Interviewer: The target is a DUF1569 domain-containing protein from Cyclobacteriaceae: MQPSVLDSAVVSGLLDRLETLSGDEKPLWGRMSVTEMLHHCNLANQRVLSWDKPVLPASLKQKITKFVVLKLIPVFPKDVKTAPQFDTKGKINREAFDREKKLFASCLHEFYRPGASFNAPHPFFGPLDTVEWGHVVWLHVDHHLRQFGV

The starting minibinder has 93 residues: EETEEEKEKRFLKRALRKLLKNKDELAELLKSGNEEEFLDVLSRLLKKFFKRFVINSKGLEKFIEVLEIILELLKKNITEEEVYEKFDEIFDD

Computed backbone of the complex, before any changes:
């Protein structure tokens, strides 16, 4: 069974990992500070939680990318570049760490609330349904927590 | 010694050849509009390749381009000879 943020026990595990982060932690790869990483995740998660616009059908490239990444490869590459709208390098100061950490936790609690439903488009995969988003959000958050050794 | 790009090209070329060997089945599934079965067949053909190869983000982009080239062949927009030309172009700077 794939981990999903639709499961409150899975979210609780992610939040336990979050609690071990300090504002001065160095990444094991990439160039983001821990505060920039939290802000990046918050932008992505808030977009999923708040999307209220029409969703276009997936392009062919999005369908192929989704298939390769979610169905075919066993290990997601560490060096994947983020979509520009989620690139936070240089856009947030260390002073925001506690605020972004609290927001990170608040966003994760929203995914498993009763009646939660998501249909936001993924930049690379196109539209995802609620079950797919639950797993994809977990993958993304898990990836960045591991980036900081947690 | 073989460079990382040469290893990647060799890996992707083997994936390309596997898809070409199965082009008639893949083309028929695409023509019939059975997208789910088409993807299932692709998965069976390609899963074993990824057991032994860890792909980076550049390799992932190139692999997606390989799949796009194959789809053009299956739609009969290009010839098999053109597939190899377009494959080599993926690695041109």
């Amino acid at each position: 069974m794939q981990p999903s943020v639709l499961d409150s026990a899975v979210v609780s595990g992610l939040l336990d990992r979050l609690e071990t982060l300090s504002g001065d932690e160095k990444p094991l790869w990439g160039r983001m500070s821990v505060t920039e990483m939290l802000h990046h995740c918050n932008l992505a998660n808030q977009r999923v939680l708040s999307w209220d616009k029409p969703v276009l059908p997936a392009s062919l490239k999005q369908k192929i990318t989704k298939f390769v990444v979610l169905k075919l490869i066993p290990v997601f590459p560490k060096d994947v570049k983020t979509a520009p709208q989620f690139d936070t390098k240089g856009k947030i100061n260390r002073e925001a760490f506690d605020r972004e950490k609290k927001l990170f936790a608040s966003c994760l609690h929203e995914f498993y609330r009763p009646g939660a439903s998501f249909n936001a488009p993924h930049p690379f995969f196109g539209p995802l349904d609620t079950v797919e988003w639950g797993h994809v959000v977990w993958l993304h958050v898990d990836h960045h927590l591991r980036q900081f050794g947690v | 010694e073989e460079t990382e790009e040469e290893k990647e090209k060799r890996f992707l070329k083997r994936a390309l050849r596997k898809l070409l060997k199965n082009k008639d089945e893949l083309a028929e599934l695409l023509k019939s509009g059975n997208e789910e079965e088409f993807l299932d067949v692709l998965s069976r053909l390609l899963k074993k390749f990824f057991k032994r190869f860890v792909i980076n983000s550049k390799g992932l982009e190139k692999f997606i381009e390989v799949l796009e080239i194959i789809l053009e062949l299956l739609k009969k927009n290009i010839t098999e000879e053109e597939v190899y030309e377009k494959f080599d172009e993926i690695f041109d700077d």

Where do they meet?

Designer: Binder helices 2 and 3 cover a largely hydrophobic target helix, Leu60 to Leu72, and the following loop. Binder Glu35 pairs with target Lys63, and binder Ser57 hydrogen-bonds to target Asp79. All structures and outcomes here are computed, not measured.

Interviewer: What's the verdict on the first trial, Ser57→Arg + Leu67→Asn?

Designer: Unfavorable: much weaker predicted binding. Ser57's bonds to target Asp79 and Leu67's packing against target Ile64 are both at stake, but no reliable pose emerges to separate them.

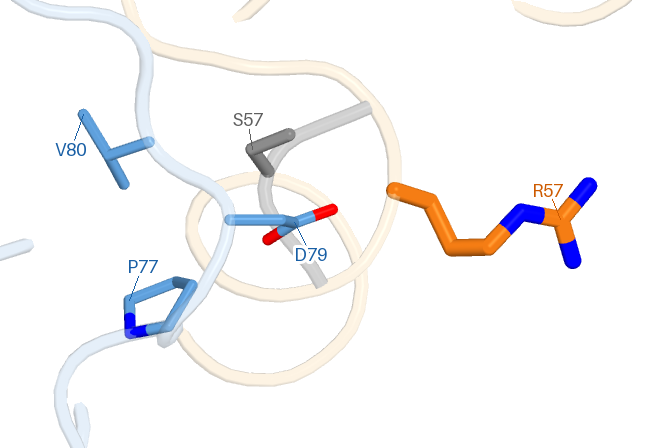
Ser57→Arg overlaid on the earlier pose near target Pro77, Asp79 and Val80, with the old side chain gray, the new orange and the target blue. Only one of the repeated predictions is pictured each time, with dashes for its possible hydrogen bonds; the discussion ignores those that don't recur across predictions.

Interviewer: Does the binder attach better after Leu46→Glu + Ser57→Lys?

Designer: No, far less well in prediction, with no convincing placement. Leu46 normally meets target Leu72, so burying a charge may hurt, as may replacing serine beside target Asp79.

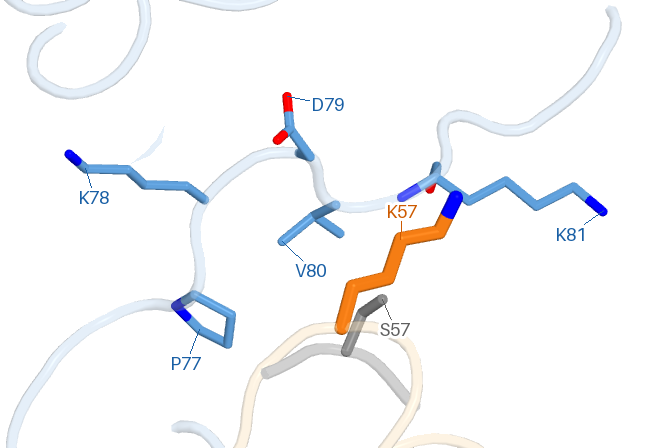
Ser57→Lys beside target Pro77 through Lys81.

Interviewer: Any benefit from Ser43→Tyr + Asn56→Thr?

Designer: Yes, a predicted benefit, and both enter the working design. Tyrosine keeps serine's contact with target Phe67 and reaches target Lys71, plausibly because its ring covers more surface. Residue 56 stays peripheral, grazing target Pro77. Neither mutation is tested alone.

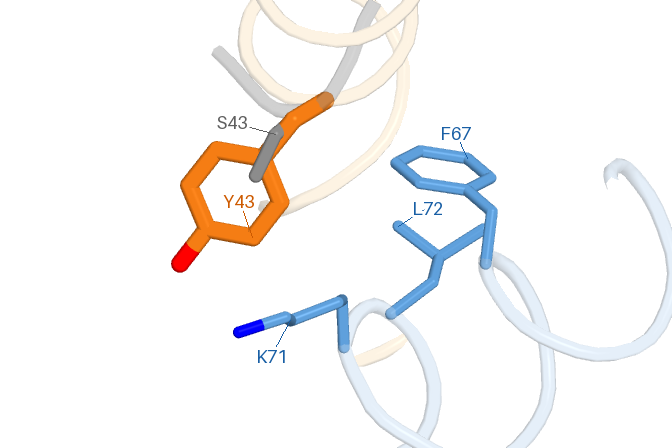
Ser43→Tyr with target Phe67, Lys71 and Leu72.

Interviewer: What's the verdict on Leu42→Ala + Phe50→Leu + Phe63→His?

Designer: Unfavorable: far weaker computed binding, without a dependable pose. The original residues cover target Phe67, Val68, Leu72 and Ile73, and smaller or more polar replacements probably fit that greasy surface poorly.

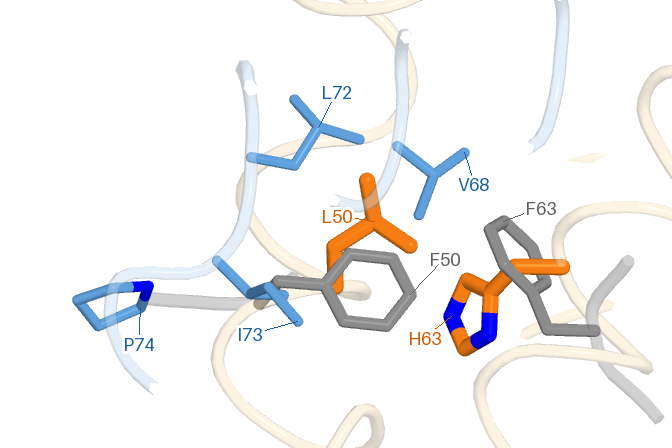
Phe50→Leu + Phe63→His with target Val68, Leu72 and Ile73.

Interviewer: Is attachment better with Leu67→Arg + Glu68→Asp?

Designer: No, it is predicted to be much poorer. Arginine keeps leucine's contact with target Ile64 and adds hydrogen bonds, but sits near positively charged target Lys61. Asp68 forms a salt bridge with that lysine, yet packing on target Phe67, Leu72 and Pro77 thins, apparently outweighing the polar gains.

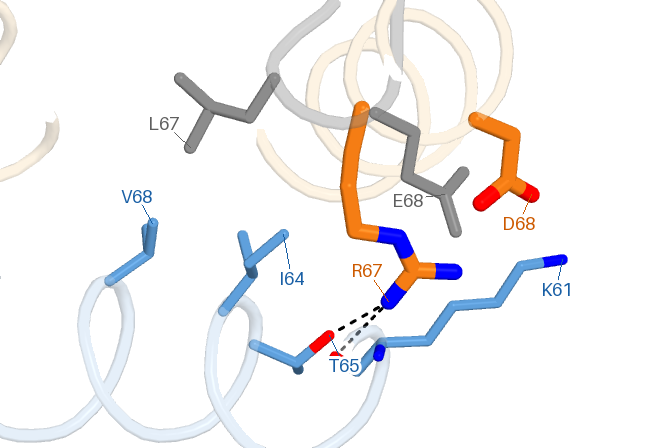
Leu67→Arg + Glu68→Asp with target Lys61, Ile64 and Thr65.

Interviewer: Any gain from Phe50→Leu + Glu68→Asp?

Designer: None. It's a large predicted liability. Leucine keeps target Leu72 but loses target Ile73, and nearby packing shifts. Asp68's salt bridge to target Lys61 again seems unable to compensate.

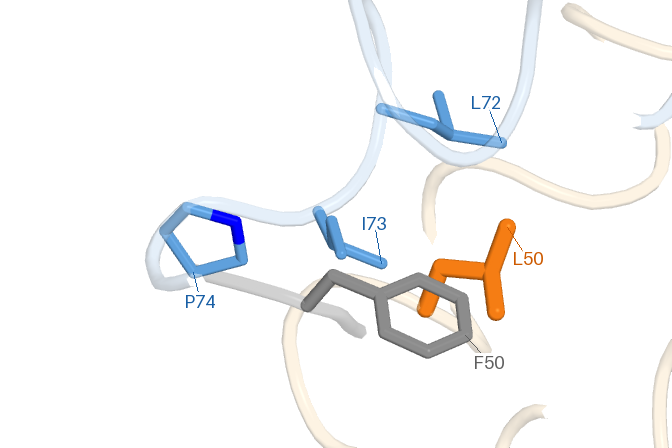
Phe50→Leu with target Leu72, Ile73 and Pro74.

Interviewer: How do you judge Leu16→Ala + Ser57→Ala?

Designer: Favorable: stronger predicted binding, so both are kept. Position 16 has no consistent target contact either way. Ser57 by now rests against target Pro77 and Val80 without its hydrogen bonds, and alanine retains only Val80. The contacts don't explain the gain.

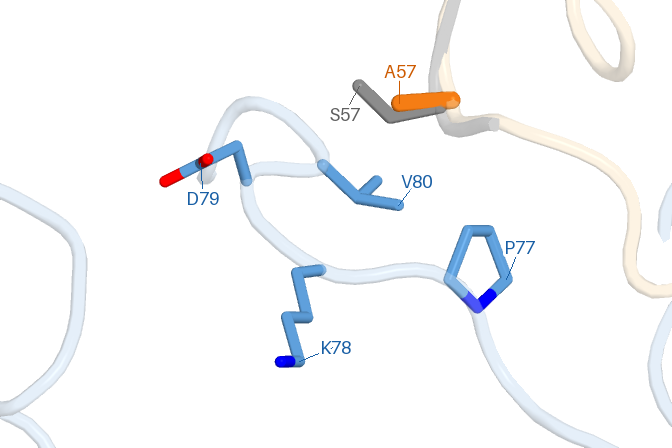
Ser57→Ala beside target Pro77 through Val80.

Interviewer: Does it hold better after Glu35→Asp + Ile55→Phe?

Designer: No, the modelled hold is far weaker. Asp35 preserves the salt bridge to target Lys63, but Phe55 leaves target Ile73 and only brushes Pro77. Binder Phe50 and Val54 also lose contacts, suggesting disturbed packing around the loop.

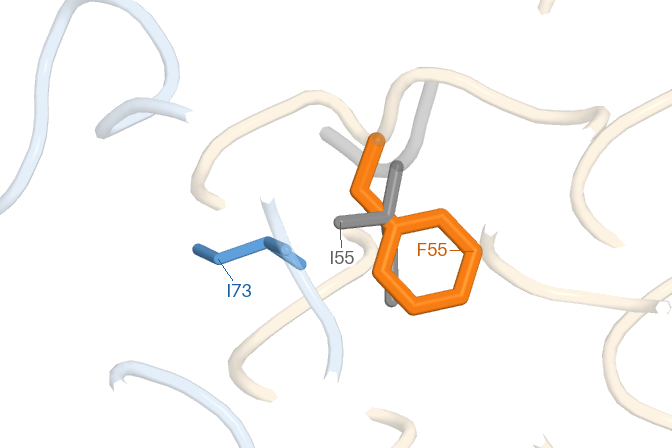
Ile55→Phe with target Ile73.

Interviewer: Any benefit from Ala27→Lys + Phe50→Val + Leu60→Arg?

Designer: None. It's a severe predicted liability, leaving the pose uncertain. Ala27 lies outside the interface, while binder Leu60 nestles among target Val68, Val69 and Pro77, where a charge is probably unwelcome. Shrinking Phe50 may contribute.

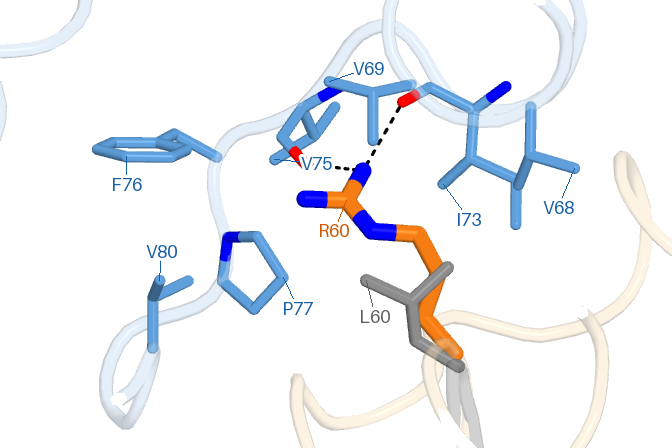
Leu60→Arg among target Val68, Val69, Pro77 and Val80.

Interviewer: What's the verdict on Glu35→Asp + Ala57→Gly + Leu60→Met?

Designer: Indifferent: no real predicted change, so the working design stands. Methionine trades target Val68 for Val80, which residue 57 now only skims, while Asp35 loses the salt bridge to target Lys63. Gains and losses may cancel.

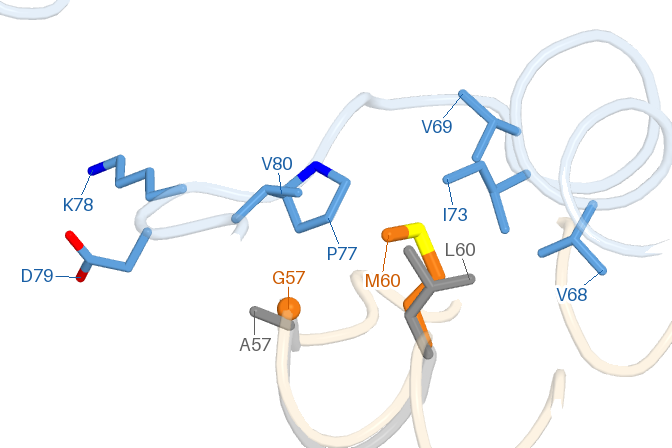
Leu60→Met + Ala57→Gly with target Val69, Pro77, Asp79 and Val80.

Interviewer: Does it attach better with Ala57→Gly + Leu60→Met + Leu71→Phe?

Designer: Yes, it is predicted to, and all three carry forward. Glycine exchanges packing on target Val80 for a backbone hydrogen bond to Asp79, flexible methionine again reaches Val80, and Phe71 covers target Leu60 and Ile64 as leucine does. Unlike the previous trial, this one both keeps Glu35 and adds Phe71, so either could matter.

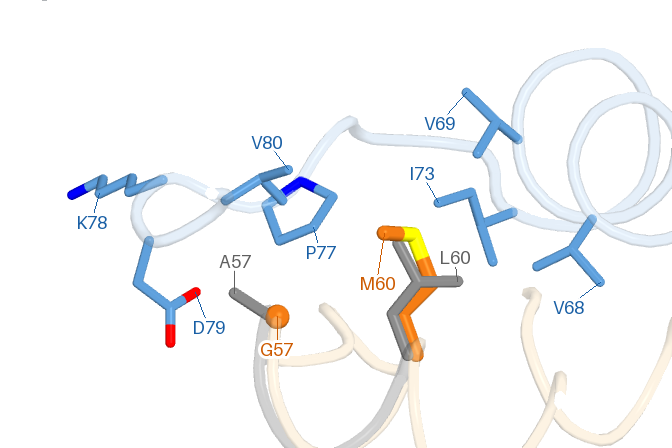
Leu60→Met + Ala57→Gly with target Val69, Pro77, Asp79 and Val80.

Interviewer: Any advantage in Phe50→Ile + Ile55→Phe + Lys58→Pro?

Designer: None. It's a predicted liability. Ile50 adds target Ile73, Phe55 keeps it, and residue 58 remains marginal, but the Glu35 salt bridge and Val54's contact with target Val75 disappear. Proline might also strain binder helix 3.

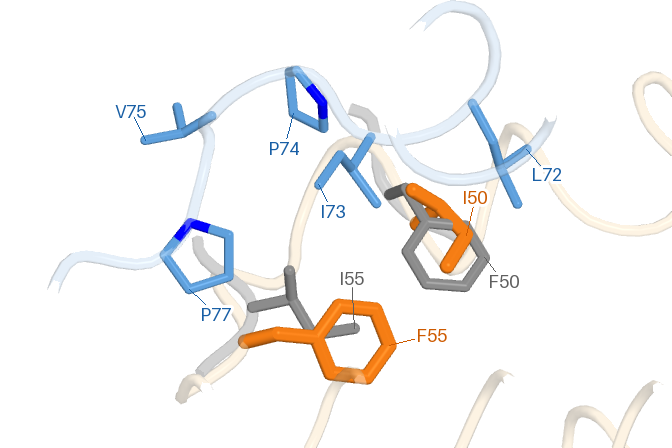
Phe50→Ile + Ile55→Phe with target Leu72, Ile73 and Val75.

Interviewer: And the verdict on Tyr43→Trp + Leu67→Phe + Glu68→Val?

Designer: Unfavorable: weaker computed binding. Tryptophan hydrogen-bonds to target Lys71's backbone but gives up tyrosine's packing on Lys71 and Leu72. The new phenylalanine touches more of the target helix, while valine loses target Lys61. Binder Met60 and Phe63 shed contacts, so the added bulk may unsettle the fit.

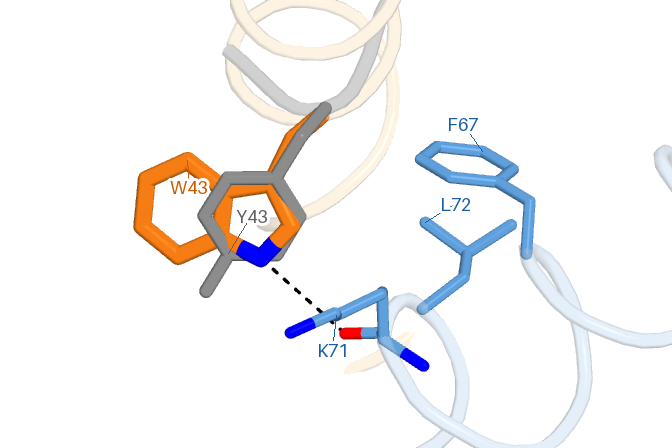
Tyr43→Trp with target Phe67, Lys71 and Leu72.

Interviewer: Is attachment better after Leu42→Lys + Phe50→Leu + Met60→Trp?

Designer: No, it is modelled as far worse, in a different pose. Residue 42 leaves target Phe67, residue 50 leaves target Leu72, and residue 60 loses all steady contact. Charge, lost ring packing or crowding could each be responsible.

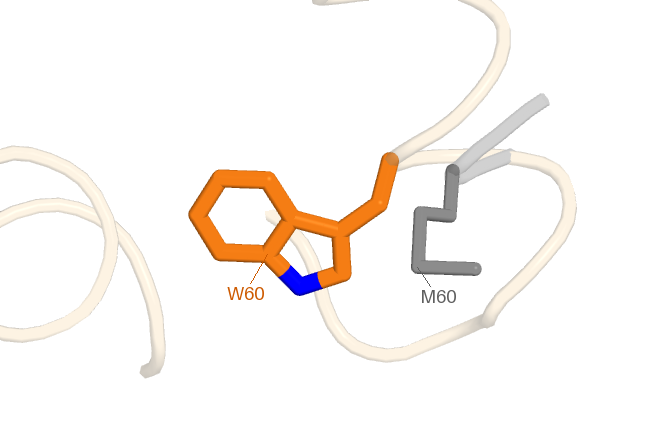
Met60→Trp with the old binder overlaid on the new pose and no target residue near enough to draw.

Interviewer: Any benefit from Phe50→Val + Met60→Ile?

Designer: None. It's a large predicted liability. Valine touches target Leu72 and adds Ile73, but isoleucine keeps only target Pro77, losing Val69 and Val80, perhaps for lack of reach. Binder Glu35, Val54 and Ile55 also lose their contacts.

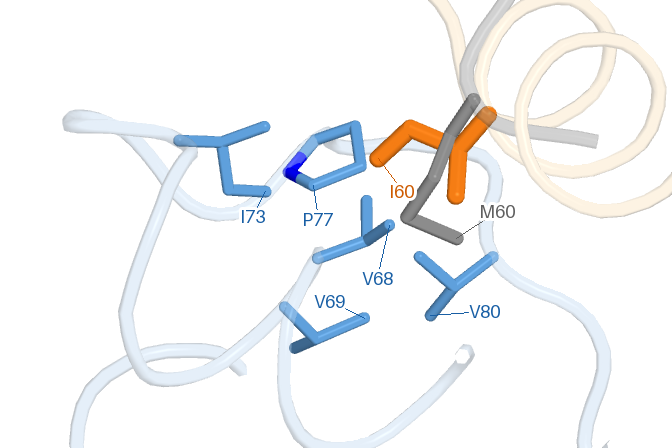
Met60→Ile with target Val69, Pro77 and Val80.

Interviewer: Which design is best overall?

Designer: The one carrying Leu16→Ala + Ser43→Tyr + Asn56→Thr + Ser57→Gly + Leu60→Met + Leu71→Phe, with a confidently modelled interface and far better predicted binding than the start: EETEEEKEKRFLKRAARKLLKNKDELAELLKSGNEEEFLDVLYRLLKKFFKRFVITGKGMEKFIEVLEIIFELLKKNITEEEVYEKFDEIFDD

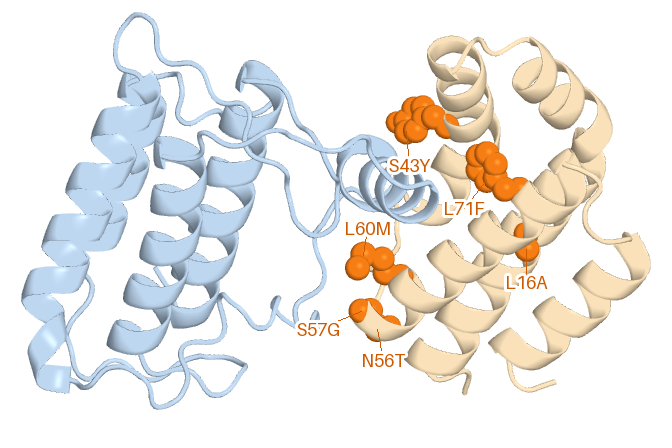
The final complex, target pale blue and binder pale orange, with side chains changed from the start as orange spheres.

Interviewer: What does this target want from a binder?

Designer: The predictions favor continuous hydrophobic cover. Binder Leu39, Leu42, Tyr43, Leu46, Phe50 and Phe63 surround target Phe67 and Leu72, while binder Ile64, Leu67 and Phe71 cover target Ile64. Along the target loop, they favor aliphatic Val54 and Ile55, a small residue at 57, and methionine or leucine at 60. At the edge, binder Glu35 pairs with target Lys63.

Mutations come in groups, so individual preferences are inferences. Still, the predictions disfavor charges at binder positions 42, 46, 57, 60 and 67, smaller replacements for Phe50, phenylalanine at 55, and polar bonds gained at the expense of packing.